# Reading a nanobody's grip on a tubby C2 family protein, one mutation at a time

## What does the binder cover?

The surface in question is a patch of strands and loops with two characters. One side is rich in positive charge; the other offers greasy side chains and exposed loop backbone. It belongs to a Tubby C 2 family protein from Carnobacterium, and the sequence shown may be one domain of it. The binder is a nanobody, a single antibody domain that reaches its target mainly through three loops, CDR1, CDR2 and CDR3.

Nothing here was measured in a laboratory: the structures and the binding outcomes alike are computed predictions.

Target sequence: MIHIYMKEQYVARKERIIIKDEAGKDIYLITGKWGNVGDGLYLYKIDGTLVAEVKQTKLSLMPKFDIYLSGKKVCSVSKYPGIHNPYFRVSRIHWIISGDFANHHYKILHLTKTVMTMDKVYLASGDFYALSIKREQDLPLCVCLAVILDHWVIPRAPAKDGPLNLPAY

Starting binder sequence: EVQLVESGGGLVQAGGSLRLSCVASGIDVSDDVVAWYRQPPGNERDWVATIIDDTTNYADSVKGRFTVSRDNAKNTLYLQMNSLEPEDTATYYCWDIENRIWGQGTLVTVSS

In silico complex, binder last:
Amino acid sequence: MIHIYMKEQYVARKERIIIKDEAGKDIYLITGKWGNVGDGLYLYKIDGTLVAEVKQTKLSLMPKFDIYLSGKKVCSVSKYPGIHNPYFRVSRIHWIISGDFANHHYKILHLTKTVMTMDKVYLASGDFYALSIKREQDLPLCVCLAVILDHWVIPRAPAKDGPLNLPAY
Amino acid sequence: EVQLVESGGGLVQAGGSLRLSCVASGIDVSDDVVAWYRQPPGNERDWVATIIDDTTNYADSVKGRFTVSRDNAKNTLYLQMNSLEPEDTATYYCWDIENRIWGQGTLVTVSS
């Protein structure tokens, strides 16, 4: 079981996400643009090695994304409506993503087996999304999926200094 | 025209120091993630260092000897190389990871 961490942040000027290991070391950098067909996100190791690329191929309420590893398309990710919550399918490898996105929790499943779980955690250095990934070989793809969900699905908490509203659920 | 231009390379004796510069033109690299690579003669490019925000990461072979810094007012990144060894002989490149632009390289030769 591998544990990696994605910091919760609001950075409007640049699309930059940094992934850390259990020791707090930077291990991945995600850069690029969001929101338009043809836009891409790039997953880099800290040494600048390009590991993965995510491209949005469908701009709608049901968006679609293609994921490339080492220059080769390995899957597509599509959002689907559910009865209570949306869910996602990952083509070719037949993973399903579902959970309580409003409460910052979801799982990636292959049949009955858990591939990854995401939970929000509160550390002294800030709030993070903890990714618990079963197999090291799935690490790049799981990070790409977590980044897609972070941008399109996971709600942000309200501003800390806002009015006396109830916290986000 | 968008480019990164490295300078400051040259011949230096073992134990010496050099400071390389990477000047960006046509693009603003302020606060970008930038890496330094080197290519020894006849070999593939090796990673040297990366600067992300306030954090720097170094290859084990240069840790403690090399320091990356930047001057955003000059749109310039620096690689300070101390205690140079003959194994540091290479063409040094800067690479803006976020804009995916390589520099042209500057040659560093370390004599024994």
């Amino acid at each position: 079981m591998i544990h990696i961490y994605m910091k919760e942040q609001y950075v409007a000027r640049k699309e930059r996400i940094i992934i850390k290991d259990e020791a707090g070391k930077d291990i991945y950098l995600i850069t690029g643009k969001w929101g338009n067909v043809g836009d891409g996100l790039y997953l880099y190791k800290i040494d600048g090695t390009l590991v993965a690329e995510v491209k949005q191929t469908k701009l709608s309420l049901m968006p679609k994304f293609d994921i490339y590893l080492s220059g080769k398309k390995v899957c597509s990710v599509s959002k689907y409506p559910g009865i209570h919550n949306p869910y996602f399918r990952v083509s070719r490898i037949h993973w399903i993503i579902s959970g309580d996105f409003a409460n910052h929790h979801y799982k990636i499943l292959h049949l009955t087996k858990t591939v990854m779980t995401m939970d929000k955690v509160y550390l002294a250095s800030g709030d993070f999304y903890a990714l618990s990934i079963k197999r090291e070989q799935d690490l790049p793809l799981c990070v790409c999926l977590a980044v897609i969900l972070d941008h399109w699905v996971i709600p942000r908490a309200p501003a800390k200094d806002g009015p006396l509203n109830l916290p986000a659920y | 025209e968008v480019q990164l231009v490295e300078s400051g390379g040259g011949l230096v004796q073992a134990g010496g120091s050099l400071r390389l510069s990477c000047v960006a033109s046509g693009i603003d690299v302020s606060d970008d993630v930038v890496a330094w690579y080197r290519q020894p003669p006849g070999n593939e490019r090796d990673w040297v260092a990366t600067i992300i925000d306030d954090t720097t990461n170094y290859a084990d072979s240069v840790k403690g000897r090399f320091t990356v810094s930047r001057d955003n007012a000059k749109n310039t990144l620096y690689l300070q190389m101390n205690s140079l060894e003959p194994e540091d002989t290479a063409t040094y490149y800067c690479w803006d990871i976020e804009n995916r632009i390589w520099g042209q390289g500057t040659l560093v030769t370390v004599s024994s």

Residues are numbered sequentially along each chain, not by an antibody scheme.

## How does the starting binder sit?

In CDR1, binder D32 forms a salt bridge with target K14, the backbone of D31 hydrogen-bonds to target R16, and V33 packs against target L29. In CDR2, the T50 side chain hydrogen-bonds to the backbone of target I46, I52 packs on target I18, N57 packs on I46, and D53 pairs with R16. In CDR3, E98 also pairs with R16 and packs on T31, while W95 meets G48, I97 meets Y44 and R100 meets Y42. From the framework, Y37 hydrogen-bonds to the backbone of target D47, and W47 packs on D47.

Each variant below is compared with the current lead, the best design so far.

## D53G

Would D53G, in CDR2, be a step backward for this binder?

No, a step forward: predicted binding is better, and G53 is carried into the current lead. This is surprising, because D53 gives up its salt bridge with target R16 and G53 only grazes V11. E98 still holds R16, so the arginine keeps an acidic partner. Binder W47 also gains packing on target I46, though K63 now lies near target K25, a pairing of like charges. The contacts alone do not fully explain the gain.

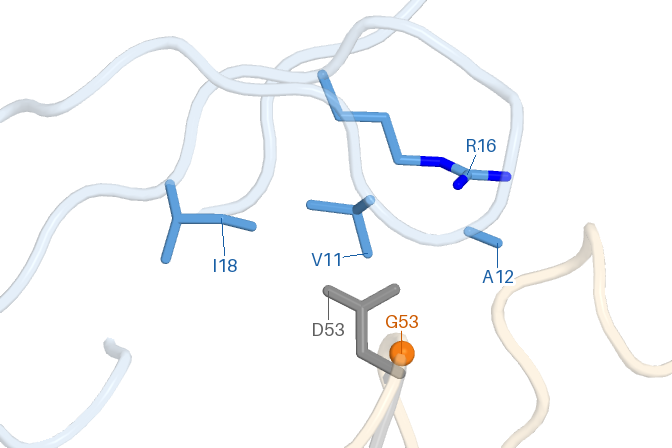
Close-up of D53G, with the old side chain in gray, the new one in orange and target residues V11, A12, R16 and I18 in blue. Dashes in these pictures mark polar contacts in a single prediction; the description keeps to bonds found in a majority of the models.

## D31W

With respect to the target, does the D31W variant, changed in CDR1, bind more tightly than the current lead?

No; predicted binding is far weaker, and D31 stays. The backbone hydrogen bond to target R16 survives, and W31 even packs on V11. Yet neighboring V33 loses its packing on R16. Probably the large aromatic ring is too bulky for this spot, and one new greasy contact does not make up for the disturbance.

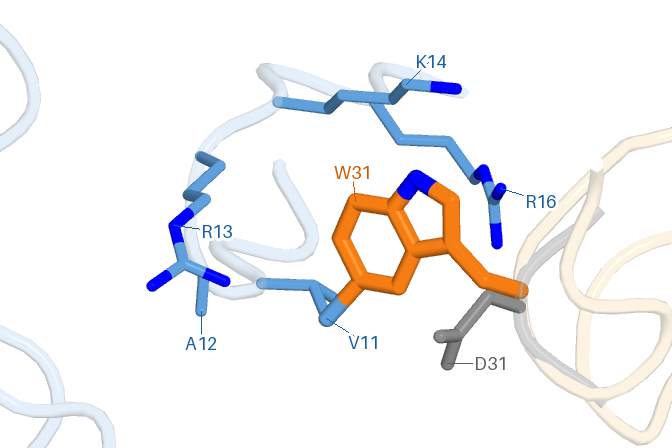
Close-up of D31W, with target residues V11, A12, R13, K14 and R16.

## V33Y + I97W

After V33Y in CDR1 and I97W in CDR3, does predicted binding to the target go down?

Yes, it goes down, by a large margin, and the current lead is unchanged. In that lead, V33 packs on target R16 and L29, and I97 on Y44 and G48. With both mutations, the model settles on no dependable arrangement, so any new contacts cannot be read. Two larger aromatic side chains may simply be too big for these places, but the pair does not show which one does the harm.

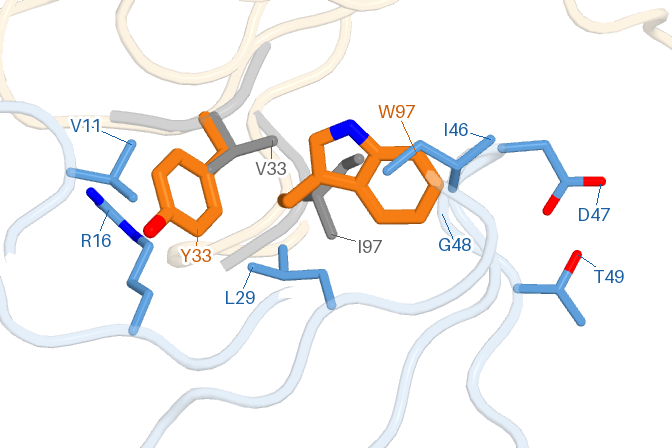
Close-up of V33Y and I97W laid onto the earlier design's pose, with target residues including R16, L29, I46 and G48.

## V33G + E98D

If we swap in the V33G + E98D variant, altering CDR1 and CDR3, does the binder hold onto the target any differently?

Yes, it loses hold: the predicted drop is large, and neither mutation is kept. V33 has been packing on target R16 and L29; E98 has been bridging R16 while hydrogen-bonding to and packing on T31. Glycine has no side chain to pack, and aspartate keeps the charge but is shorter than glutamate. Either could plausibly hurt, but the modelled pose is too uncertain to divide the blame.

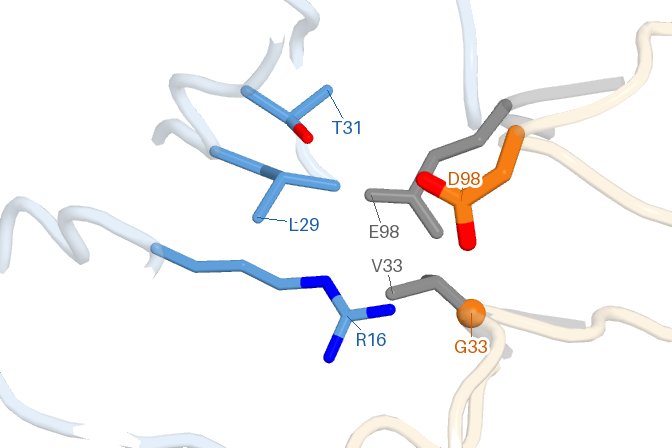
Close-up of V33G and E98D laid onto the earlier design's pose, with target residues R16, L29 and T31.

## D31L + G53S

In a hypothetical where the current lead acquires D31L in CDR1 and G53S in CDR2, which direction would binding move?

Downward, most likely: the prediction is plainly worse, so D31 and G53 remain. L31 packs on target A12 and keeps the backbone hydrogen bond to R16. S53 merely brushes Q9, much as G53 merely brushed V11. The like-charge closeness of binder K63 and target K25 even disappears, which should help if anything. The listed contacts therefore leave the loss unexplained, and the two mutations cannot be separated.

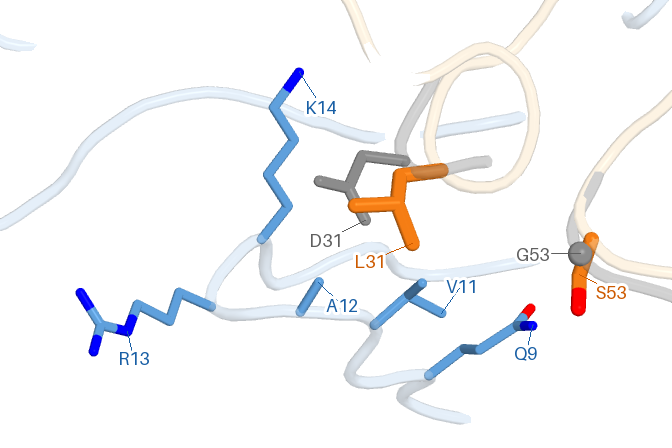
Close-up of D31L and G53S, with target residues Q9, V11, A12, R13 and K14.

## I97L

Would I97L, in CDR3, be a step backward for this binder?

Yes, predicted binding worsens, and I97 stays. This mutation is tested alone, so the verdict belongs to it. L97 still packs on target Y44 and G48 and adds L29, so counting greasy contacts would point the wrong way. Isoleucine and leucine are equally oily but differently shaped; perhaps shape matters here, though the contacts do not prove it.

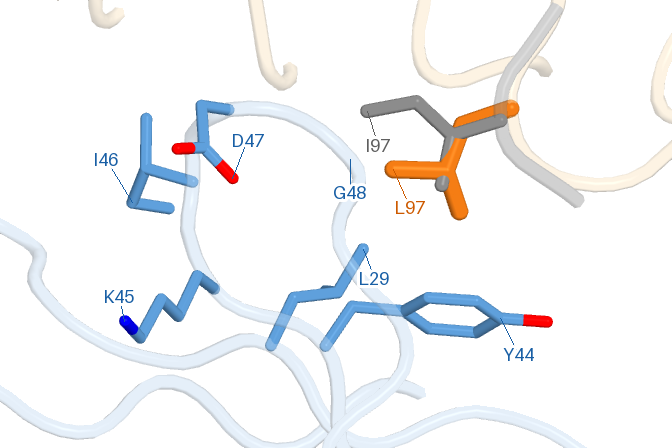
Close-up of I97L, with target residues L29, Y44, K45, I46, D47 and G48.

## V33E + R100L

With respect to the target, does a variant with V33E in CDR1 and R100L in CDR3 bind more tightly than the current lead?

No; binding is predicted to be far weaker, and both original residues stay. V33 packs on target R16 and L29, whereas R100 has only slight contact with Y44 and L50. A charged glutamate is likely a poor replacement for valine beside greasy L29, even with R16 close by. Still, no reliable pose emerges, and the effect of R100L is not isolated.

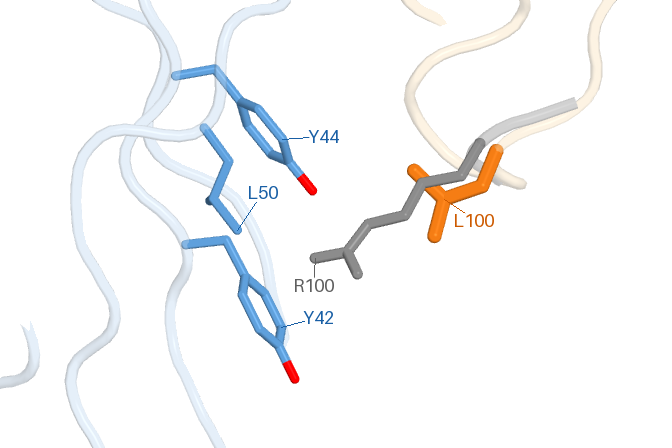
Close-up of R100L laid onto the earlier design's pose, with target residues Y42, Y44 and L50.

## D32E + T55L

With D32E in CDR1 and T55L in CDR2, does predicted binding to the target go down?

No, it goes up instead, and both mutations join the current lead. E32 keeps the salt bridge with target K14, as expected when one acid replaces another. T55 had little more than a glancing contact with D26; L55 packs on I18, a natural partner for an oily side chain. I52 gives up its own packing on I18, and K63 no longer crowds K25. The leucine's new contact may help, but the pair shares the credit.

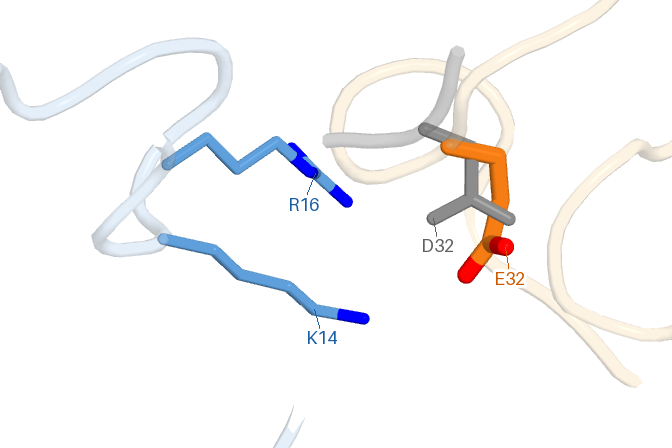
Close-up of D32E, with target residues K14 and R16.

## T50D

If we swap in the T50D variant, changed in CDR2, does the binder hold onto the target any differently?

Yes, it loses hold, with a large predicted drop, so T50 remains. The threonine side chain hydrogen-bonds to the backbone of target I46. Aspartate is also polar, but it brings a negative charge, which is probably unwelcome here. No trustworthy pose shows what D50 does instead, but as a lone mutation it carries the whole loss.

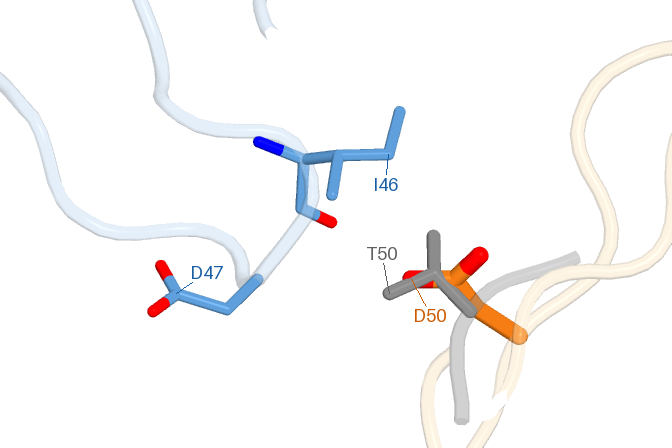
Close-up of T50D laid onto the earlier design's pose, with target residues I46 and D47.

## D31N + N57L

In a hypothetical where the current lead acquires D31N in CDR1 and N57L in CDR2, which direction would binding move?

Downward, most likely, and far: the prediction is much worse, and the lead stands. D31 now has a salt bridge with target R13 as well as its backbone hydrogen bond to R16; N31 keeps only the latter. L57 still packs on D26 and I46 but loses the hydrogen bond N57 made to D26. Replacing charged and polar groups with neutral and oily ones plausibly costs binding, though the shares are unknown.

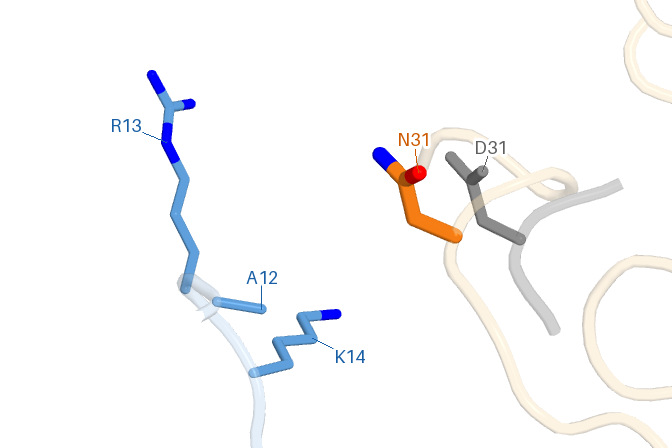
Close-up of D31N, with target residues A12, R13 and K14.

## D31E + T50I

Would D31E in CDR1 together with T50I in CDR2 be a step backward for this binder?

Yes, predicted binding worsens greatly, and neither mutation is kept. D31E preserves the negative charge but lengthens the side chain. T50I removes the polar group that hydrogen-bonds to the backbone of target I46, a likely source of trouble. The model gives no firm placement for either new residue, so this remains an inference about a pair.

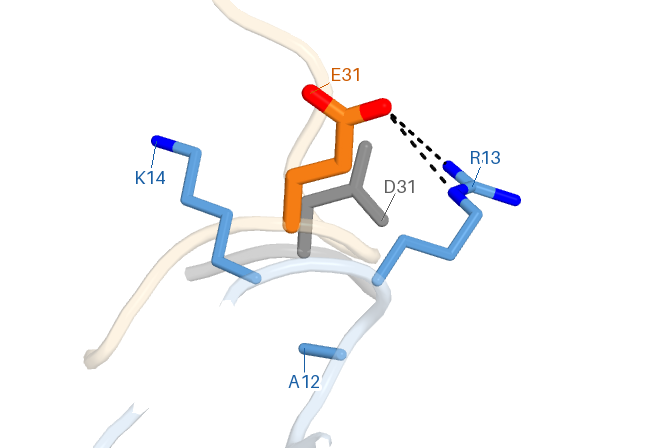
Close-up of D31E, with target residues A12, R13 and K14.

## I97L + E98L

With respect to the target, does the I97L + E98L variant, with two neighboring changes in CDR3, bind more tightly than the current lead?

No; predicted binding is far weaker, and I97 and E98 stay. I97L alone was also worse in an earlier lead, though less severely. Here E98L also removes the charge that pairs with target R16 and the hydrogen bond to T31. That probably adds to the damage, but the uncertain pose cannot confirm it.

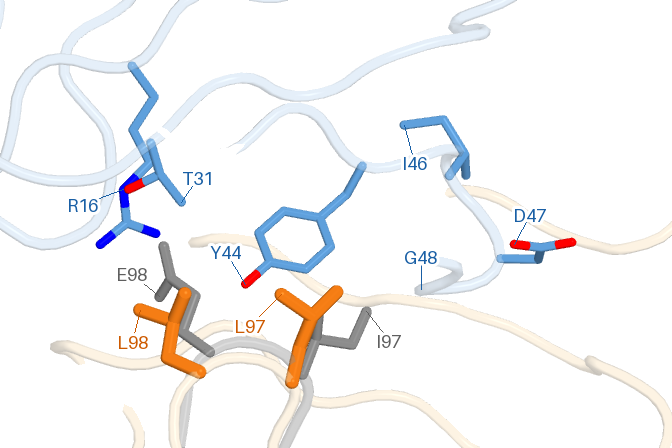
Close-up of I97L and E98L, with target residues including R16, T31, Y44 and G48.

## D28H + D31A

After D28H and D31A, both in CDR1, does predicted binding to the target go down?

No, it stays about level, so the current lead keeps both aspartates. Both had salt bridges with target R13, and both bridges vanish. H28 finds no steady partner, while A31 retains the backbone hydrogen bond to R16. I52 also loses packing on V11. Perhaps these two bridges are worth little in the prediction, or something the contacts do not show offsets them.

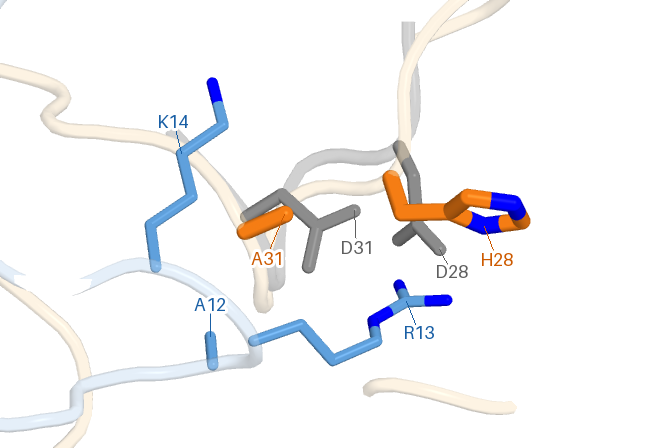
Close-up of D28H and D31A, with target residues A12, R13 and K14.

## S30E + R100H

If we swap in the S30E + R100H variant, altering CDR1 and CDR3, does the binder hold onto the target any differently?

Yes, it is predicted to hold on better, and both mutations enter the current lead. S30 had a hydrogen bond to target R13; E30 packs on that arginine and forms a salt bridge with it, a sensible match of opposite charges. H100 makes only slight contact with Y44, as R100 did with L50, while W95 packs on G48 again. E30 offers the clearer reason, but the test does not isolate it.

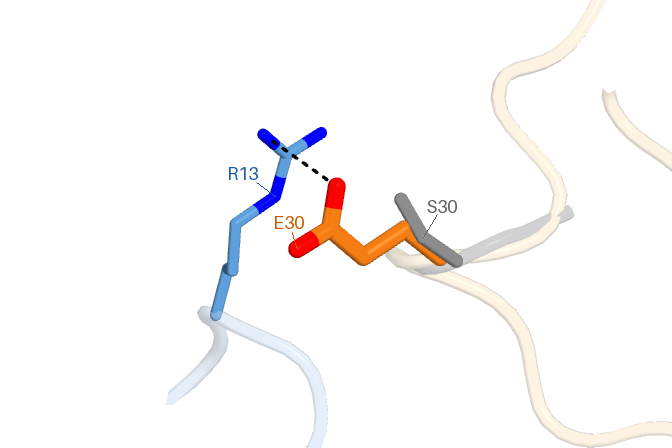
Close-up of S30E, with target residue R13.

## I52L + E98R

In a hypothetical where the current lead acquires I52L in CDR2 and E98R in CDR3, which direction would binding move?

Downward, most likely, with a large predicted loss; I52 and E98 stay. I52 packs on target V11 and L29, and E98 pairs with R16 while also engaging T31. E98R puts a positive charge where a negative one faced R16, so repulsion is a likely factor. I52L is a milder change, but its own effect is hidden, and the pose is unreliable.

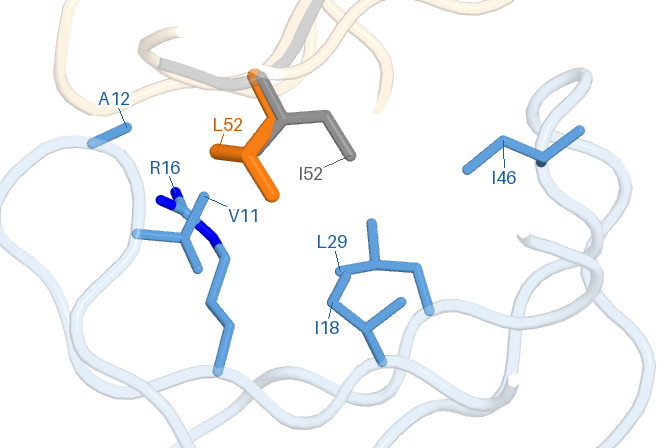
Close-up of I52L laid onto the earlier design's pose, with target residues including V11, I18, L29 and I46.

## I52F + N57T

Would I52F + N57T, both in CDR2, be a step backward for this binder?

Yes, predicted binding worsens sharply, and the current lead survives. I52 packs on target V11 and L29; N57 hydrogen-bonds to D26 and packs on both D26 and I46. Phenylalanine is bulkier than isoleucine and may not fit, while threonine is a smaller polar group than asparagine. With no settled pose, the two effects stay entangled.

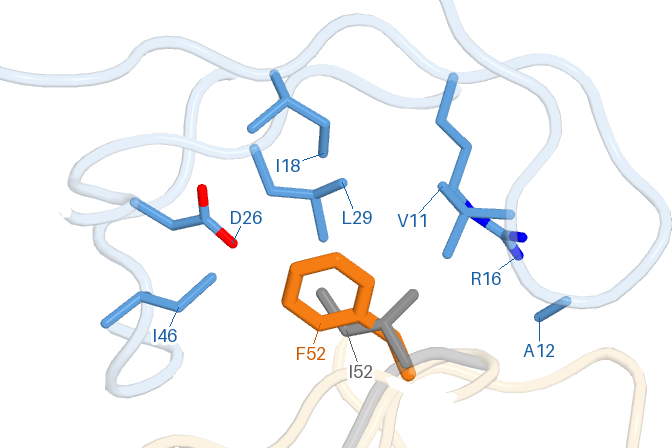
Close-up of I52F, with target residues including V11, I18, D26, L29 and I46.

## Which design comes out best?

The best design is the lead from S30E + R100H. It carries S30E, D32E, D53G, T55L and R100H, and is predicted to bind far better than the start, with moderate confidence in its modelled interface.

Final binder sequence: EVQLVESGGGLVQAGGSLRLSCVASGIDVEDEVVAWYRQPPGNERDWVATIIGDLTNYADSVKGRFTVSRDNAKNTLYLQMNSLEPEDTATYYCWDIENHIWGQGTLVTVSS

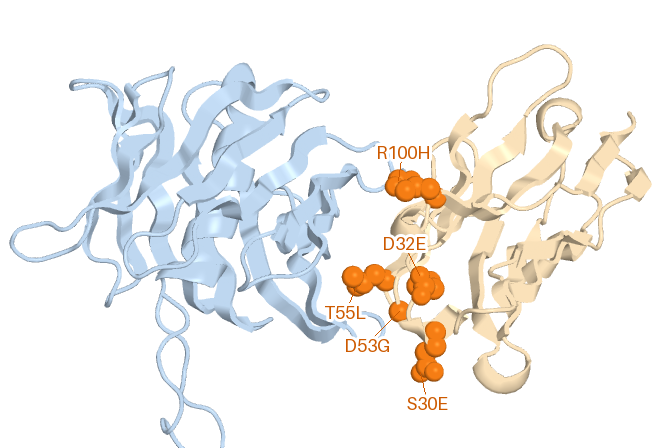
The whole final complex, with the target in pale blue, the binder in pale orange and the side chains that differ from the start as orange spheres.

## What does this target want from a binder?

The predictions favor an acidic CDR1 facing the target's basic R13, K14 and R16. E32 pairs with K14 and E30 with R13, though both arrived alongside other mutations. D28 and D31 also reach R13, but losing both acids together left the prediction level, so they look less critical. At position 31, avoid tryptophan, which fails on its own.

Beside that charge, keep V33. Tyrosine, glycine and glutamate there all appear in much weaker pairs, which suggests a modest, oily side chain is wanted against L29 and R16. I52 also looks worth keeping, since leucine and phenylalanine both come with large losses, again in pairs. L55 adds an oily contact with V11 and I18 in the final model.

For the loop around I46, T50 is the safest choice: aspartate alone is predicted to be far worse, and isoleucine fails in company. N57 deserves similar care, as neither leucine nor threonine appears in a successful pair. At position 53, the predictions favor glycine over aspartate, even at the price of a salt bridge.

In CDR3, keep I97, since even leucine alone is worse, and keep E98 for R16 and T31. Its shorter, uncharged and positively charged replacements all occur in much weaker pairs. Position 100 touches the target only lightly, and its role is unsettled. Y37, W47 and W95 also contact the target, but no variant changes them, so their importance remains untested.